The target was a DUF4019 domain-containing protein from a Gammaproteobacteria bacterium.

Target sequence: MSVKCLKSGFAHICLFAAMFMLLACEKTLEVDPNEVAGSFYTHLKNKDFEAASQMLSEGILGTASRQRWIDFMANVQTDLGGLKNIRIRNVETNTVRAGRMFTFDVSGQYENGNSAETLTLFQSLSASDLEIVSYVVKANGLKAVVPY

Starting minibinder sequence: NEEYEEFDRLVSESLRKRKEKADSEDGEIKQLPPAVLAFESLKNEQDRYDIFEYIRKQYSEEELKEILAV

This is the structural model for those sequences.
């Protein structure tokens, strides 16, 4: 066998391996948790509570109906005024065998006050999307009660 | 496994009671940890078991009973 044949065969093997690794990378590409958190808060800023509620996990919807969660999110903005801006203060990531959990510490700026908020997203190994498993709001003047 | 099945029963009962209370009042019920809600969202039994193991490493048996109580 000539050196040219060996080099040609090796180059084909490397190209296929590189293509396979690129396909594997694409299959493992994940939704950016910052984009999902941003999308949730954009819905809240637009007072699109139905769209925000569509991001809730089946687990959190086990605590209360989707409509009760919609009412909660709307009532937060009744109590504090409209949401103007947010700032992500910290993101904690917990990786377990079943998936990944991302916990956002968020400062909320509302027309009539500020909040400390926690948003937790979960992605199972079997799911492509991140879903909300916790949303907590703390603020002076908040009368709305987190639904169960 | 008996511990897993007991945990699953406790979570299901806690969610049922919470949902009943959510309709009737603004009483203070401690919000469930996100990992418990992740557990409830999962359908695959191995994934549910893996989250259960994570949860019991984070909380004592007494803490879990307190958290799940309504």
């Amino acid at each position: 066998m000539s050196v040219k044949c060996l080099k040609s065969g090796f180059a084909h093997i490397c190209l296929f391996a590189a293509m396979f690794m690129l396909l594997a990378c694409e299959k493992t590409l994940e939704v950016d948790p910052n984009e999902v958190a941003g999308s949730f808060y954009t819905h809240l800023k637009n007072k699109d509570f139905e769209a925000a509620s569509q991001m809730l996990s089946e687990g959190i919807l086990g605590t209360a109906s989707r409509q009760r969660w919609i009412d909660f999110m709307a009532n937060v903005q009744t109590d504090l005024g409209g949401l103007k801006n947010i700032r992500i203060r910290n993101v904690e990531t917990n990786t377990v065998r079943a998936g990944r959990m991302f916990t956002f510490d968020v400062s909320g700026q509302y027309e009539n006050g500020n909040s400390a908020e926690t948003l937790t997203l979960f992605q199972s190994l079997s799911a492509s999307d991140l879903e909300i498993v916790s949303y907590v709001v703390k603020a002076n003047g908040l009368k709305a009660v987190v639904p169960y | 496994n008996e511990e897993y099945e007991e945990f699953d029963r406790l979570v299901s009962e806690s969610l049922r009671k919470r949902k009943e209370k959510a309709d009737s009042e603004d009483g203070e019920i401690k919000q469930l940890p996100p990992a418990v809600l992740a557990f409830e969202s999962l359908k695959n039994e191995q994934d549910r078991y893996d989250i259960f193991e994570y949860i019991r490493k984070q909380y004592s048996e007494e803490e879990l009973k307190e958290i799940l109580a309504v």

All structures and binding outcomes described here were predicted by computation, with no experimental measurements behind them.

The first mutant, A38R, altered an alanine in the binder's second helix that rested against Phe122 of the target. With this mutation, recognition of the target was predicted to deteriorate sharply. No reliable bound arrangement emerged, probably because a long, charged arginine could not fit where a methyl group had met an aromatic ring. The starting design remained the current lead.

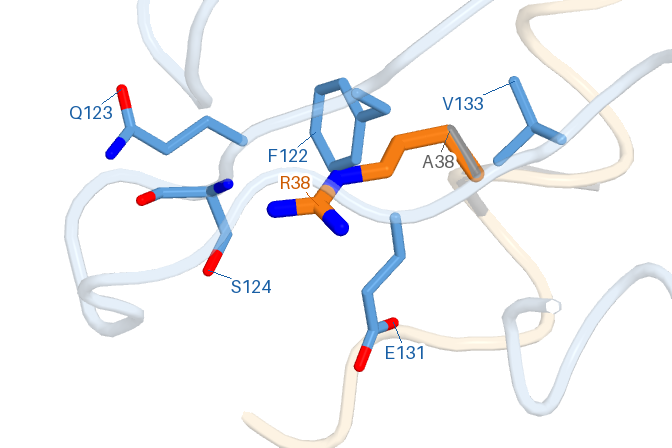
A38R laid onto the earlier design's pose near target Phe122, Ser124 and Val133, with the old side chain gray, the new one orange and target residues blue. Dashes in these pictures mark polar contacts in a single prediction; the text follows the consensus of the predictions, so the two can differ.

I29V shortened a binder loop residue that lay against target Tyr148. The mutation left predicted binding essentially unchanged. Valine only grazed the tyrosine, suggesting that this contact contributed little, and the mutation was not kept.

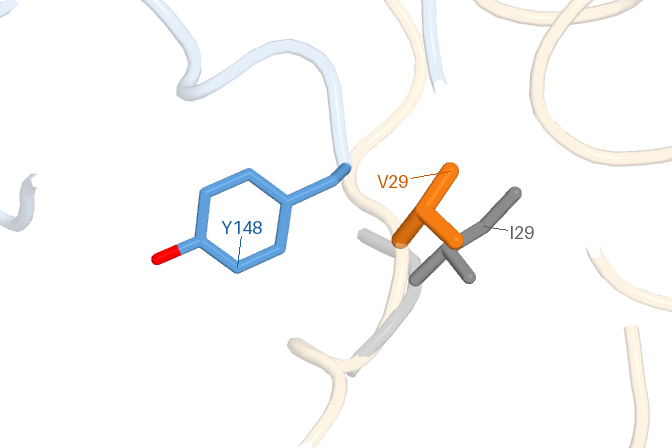
I29V beside target Tyr148.

P34E replaced a proline in the second helix that contacted Thr120 and Ser134 on the target's strands. This mutant was predicted to lose affinity. Glutamate kept both contacts and also reached target Met101 and Val133. Elsewhere, binder Gln31 gained hydrogen bonds to target Ser134 and Tyr148, and binder Ala22 met target Ala64, while binder Ile29 left Tyr148. The added contacts did not explain the decline; a charge may have suited this uncharged patch less well than proline's compact, rigid ring.

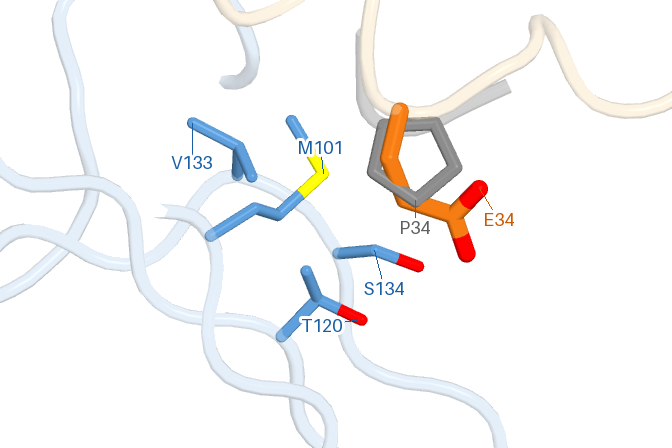
P34E with target Met101, Thr120, Val133 and Ser134.

S41R changed a serine in the same helix that hydrogen-bonded to target Ser57 and the backbone of target Gly59. Versus the current lead, the mutant was predicted to be the weaker binder. Its position on the target was uncertain. A much larger side chain presumably could not reproduce the short-range bonds of the hydroxyl.

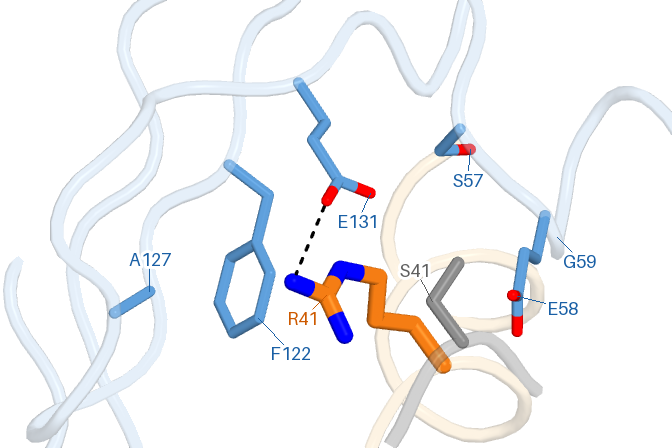
S41R near target Ser57, Glu58, Gly59 and Glu131.

Q31R altered a binder loop residue that only brushed target Tyr135, Val136, Val146 and Tyr148. The mutant was expected to bind about as well as the current lead. Arginine settled against Val136 and Tyr148, but any benefit may have been offset by the cost of restraining a flexible side chain. Gln31 was retained.

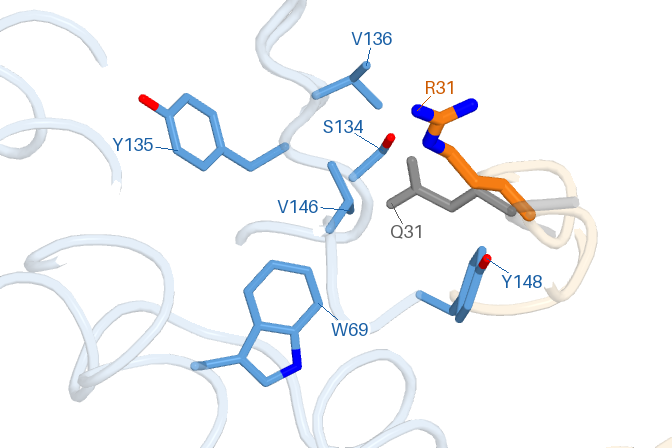
Q31R near target Tyr135, Val136, Val146 and Tyr148.

L32Q changed the next loop residue, a leucine in marginal contact with target Thr63. Once this mutation was made, predicted recognition of the target improved. Glutamine itself only skimmed Thr63 and target Tyr148, and the clearer changes lay in the binder's first helix. There, Lys19 reached target Ser65, Ala22 met target Ala64, and Asp23 hydrogen-bonded to the Ser65 backbone. Binder Leu15 lost contact with Thr63, as did binder Ile29 with Tyr148. The benefit was therefore probably indirect, with the loop and helix seating differently once leucine was gone. L32Q became the current lead.

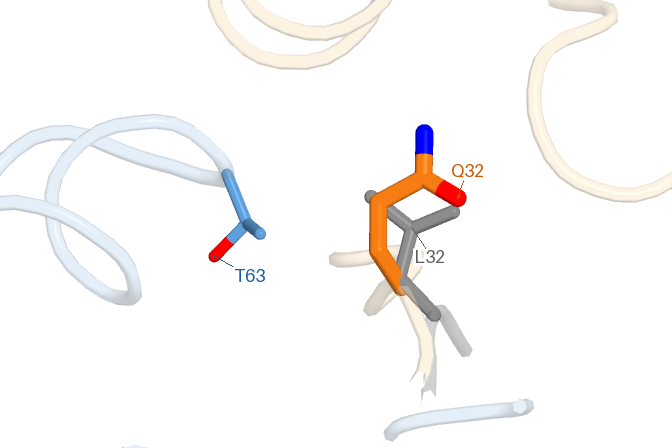
L32Q beside target Thr63.

D50L replaced an aspartate in the binder's third helix that lay against target Arg97 and formed a salt bridge with it. The mutation greatly weakened predicted binding. No dependable complex was obtained. Leucine is similar in shape to aspartate but uncharged, so the loss of the charge pair was the likely cause.

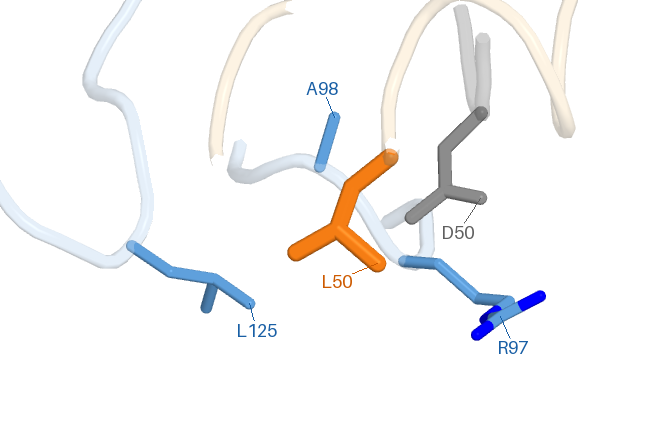
D50L near target Arg97, Ala98 and Leu125.

L42W enlarged a leucine, in the loop after the binder's second helix, that touched target Phe122. This mutant was predicted to lose much of its affinity. It could not be placed on the target with confidence. Although tryptophan is also hydrophobic, its broad indole ring probably needed more room than the surface around Phe122 offered.

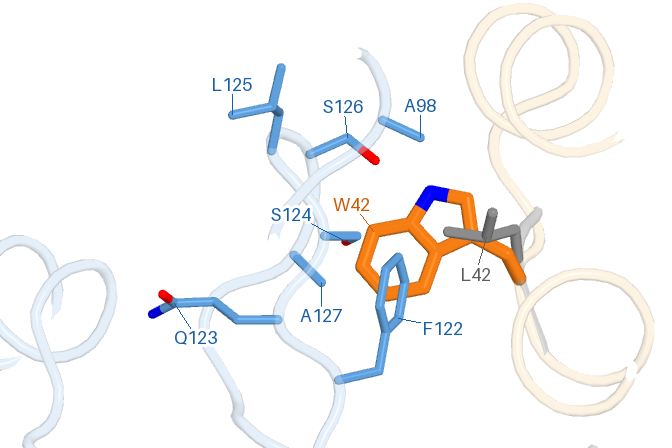
L42W laid onto the earlier design's pose near target Ala98, Phe122 and Ser124.

P34K returned to the binder proline that sat on target Thr120 and Ser134. Versus the current lead, this mutant was computed to be a far weaker binder. Its bound geometry was unresolved. Since glutamate had also fared poorly, the position seemed to disfavor long, charged side chains of either sign, or to depend on proline's restraint of the backbone.

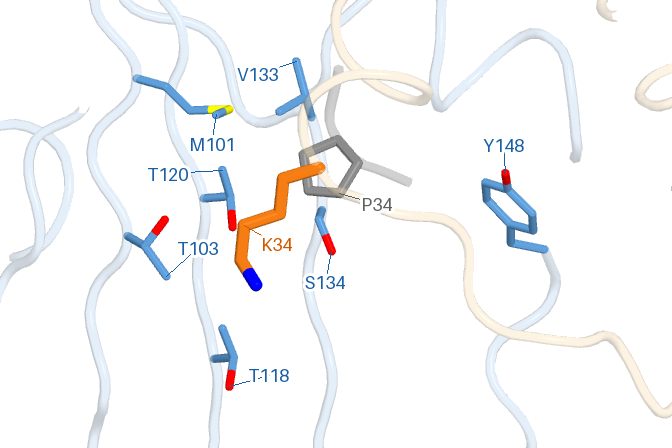
P34K near target Met101, Thr120, Val133 and Ser134.

S41I put a branched hydrocarbon in place of the binder serine that bonded to target Ser57 and the Gly59 backbone. The mutant was expected to bind much less tightly than the current lead. No convincing binding mode appeared. Isoleucine's side chain cannot form hydrogen bonds and, like arginine, is larger than serine, so both results pointed to a site suited to a small polar group.

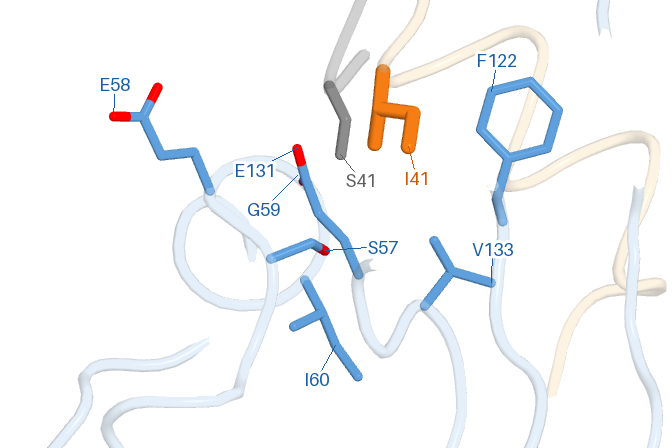
S41I near target Ser57, Gly59, Ile60 and Phe122.

I29L moved the branch point of a binder loop residue that, in the current lead, nestled against target Ala64, Arg68, Trp69 and Phe72. With this mutation, recognition was predicted to deteriorate markedly. Leucine kept Arg68, Trp69 and Phe72 but exchanged Ala64 for target Val146, and binder Lys19 lost its hydrogen bond to the backbone of target Leu61. Branching next to the backbone, shared by isoleucine and the tolerated valine, may have helped shape the loop, although valine had been tried in the starting design, where the contacts differed.

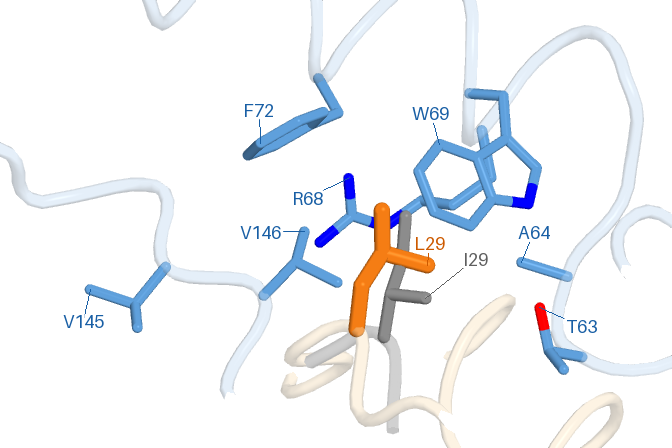
I29L with target Ala64, Arg68, Trp69, Phe72 and Val146.

Q31K replaced the binder glutamine that now touched target Trp69 and hydrogen-bonded to the backbone of target Tyr135. The mutation severely weakened predicted binding. Lysine made neither contact and lay against target Tyr148 instead. Binder Ile29 also reached Tyr148 and binder Asp50 met target Ala98, but binder Lys19 lost its hold on target Leu61, Thr63 and Ala64. Positive charge alone was an unlikely explanation, since arginine had been tolerated when this position made only light contacts. More plausibly, the glutamine had come to help position the loop and the first helix.

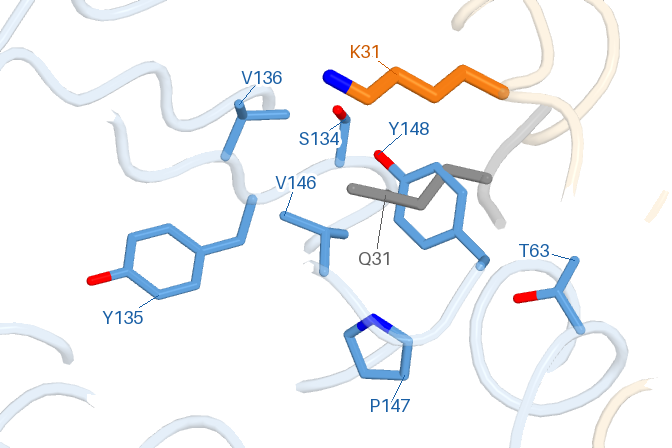
Q31K near target Tyr135, Val136, Val146 and Tyr148.

D47E added a methylene group to an aspartate in the binder's third helix that touched target Ala98 and hydrogen-bonded to target Ser126. This mutant was predicted to gain affinity. Glutamate formed hydrogen bonds to target Ser124 and Ser126 and to the backbone of Leu125 and Ser126, while binder Asp50 took up contact with Ala98. The extra length apparently carried the carboxylate within reach of more of the loop's hydroxyl and amide groups. D47E joined L32Q in the current lead.

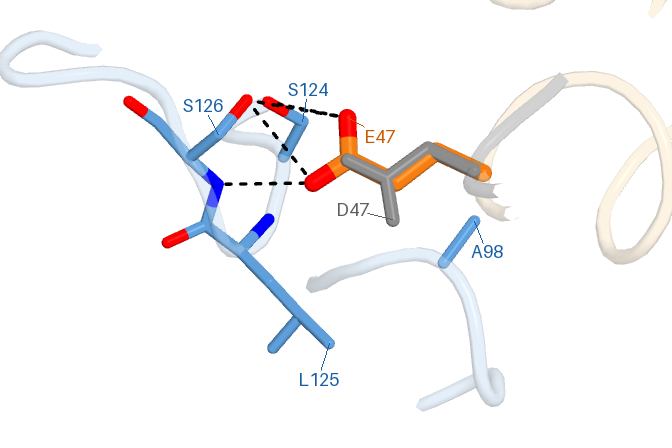
D47E with target Ala98, Ser124, Leu125 and Ser126.

I51P changed an isoleucine in the third helix that made only glancing contact with target Val96 and Ala98. Versus the current lead, the mutant was predicted to be a much weaker binder. No trustworthy pose was found. Proline lacks the amide hydrogen needed within a helix, so it probably distorted the segment presenting binder Glu47, Asp50 and Tyr54.

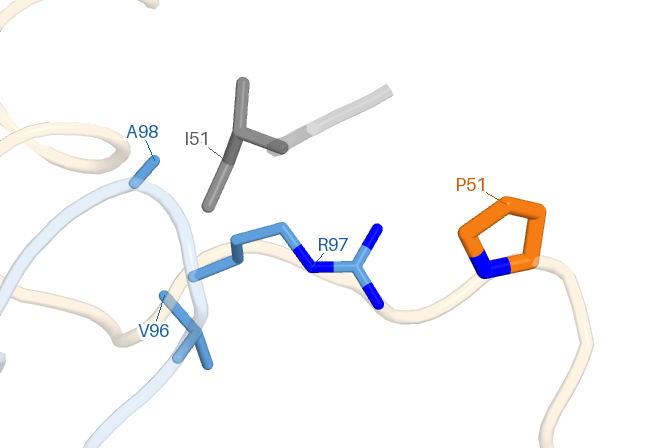
I51P laid onto the earlier design's pose near target Val96, Arg97 and Ala98.

K19N shortened a lysine in the binder's first helix that ran along target Gly62, Thr63, Ala64 and Ser65 and hydrogen-bonded to the Leu61 backbone. The mutant was expected to bind far less tightly than the current lead. Asparagine lost that bond and scarcely reached the rest of the stretch. Binder Asp23 also parted from Ser65, and the backbone of binder Gly27 lost a hydrogen bond to target Arg68. Lysine's length seemed to provide both packing and polar reach, steadying the neighboring contacts.

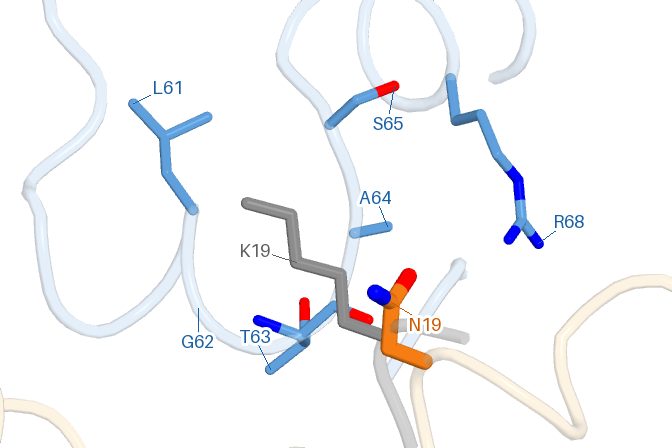
K19N near target Leu61, Gly62, Thr63, Ala64 and Ser65.

Y54T replaced a tyrosine in the binder's third helix that covered target Val96 and hydrogen-bonded to target Asn94. Once this mutation was made, predicted recognition deteriorated greatly. The modelled complex was unreliable. Threonine retained a hydroxyl, but was probably too short to deliver it to Asn94 and had no ring to lay over the valine.

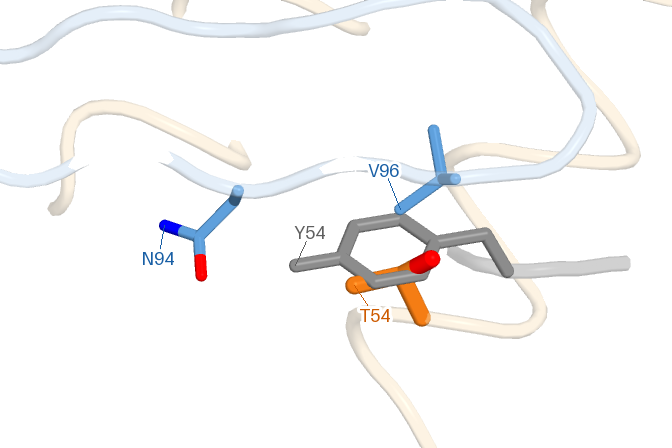
Y54T near target Asn94 and Val96.

E47M exchanged the binder glutamate bonded to the target's Ser124 to Ser126 segment for an uncharged residue of similar length. The mutation drastically weakened predicted binding. Where the mutant would sit remained unclear. Alongside the aspartate and glutamate results, this suggested that length was useful only when the side chain ended in a strong hydrogen-bond acceptor.

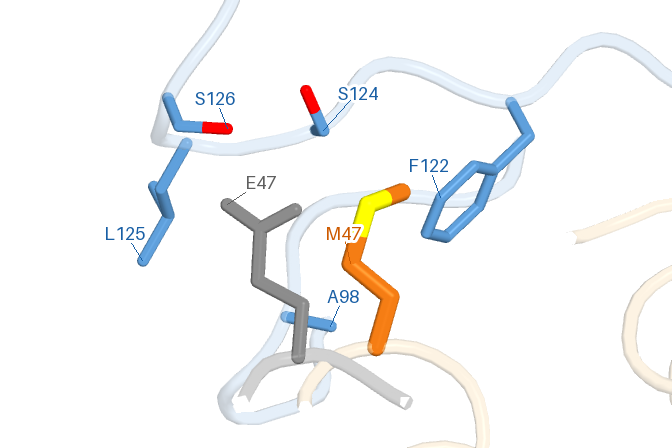
E47M near target Ser124, Leu125 and Ser126.

Q32Y placed an aromatic ring at the binder loop position where glutamine lightly touched target Thr63 and Tyr148. This mutant was predicted to gain substantially in affinity. Tyrosine packed against Thr63, and binder Leu15 regained its own contact there. Binder Gln31 moved from target Trp69 and Val146 to Val136, and binder Ile29 also left Val146. The ring probably supplied a surface against Thr63 that neither leucine nor glutamine had provided, and its hydroxyl may have preserved some benefit of glutamine's polarity. The mutation was kept.

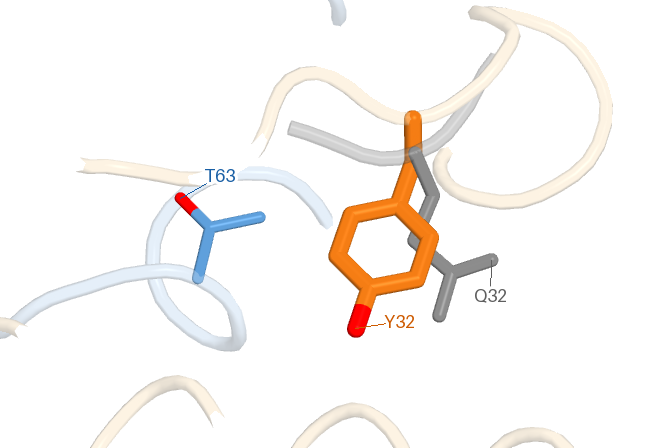
Q32Y beside target Thr63.

This mutant was the best design overall. It differed from the start by L32Y/D47E, had a confidently modelled interface, and was predicted to bind far more strongly.

Final sequence: NEEYEEFDRLVSESLRKRKEKADSEDGEIKQYPPAVLAFESLKNEQERYDIFEYIRKQYSEEELKEILAV

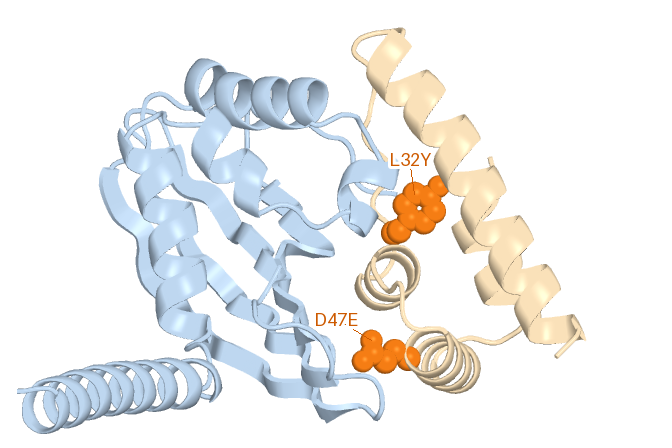
The final complex, with the target pale blue, the binder pale orange and the side chains that differ from the start shown as orange spheres.

Taken together, the predictions favored a binder that followed the target's Leu61 to Phe72 stretch closely, with a long lysine at binder position 19, isoleucine at 29 and tyrosine at 32 against target Thr63. Glutamine was the safest choice at binder position 31. In and just after the second helix, they favored a snug fit: proline at 34, alanine at 38 and leucine at 42 against the target's strands, and a small hydrogen-bonding serine at 41 beside target Ser57 and Gly59. On the third helix, they favored glutamate at 47 for the target's Ser124 to Ser126 segment, aspartate at 50 for target Arg97, and tyrosine at 54 for target Asn94 and Val96.

The predictions disfavored added bulk near target Phe122 or at binder position 41, charged residues at 34, leucine at 29, lysine at 31, shorter side chains at 19 and 54, hydrophobic replacements for the acids at 47 and 50, and proline within the third helix.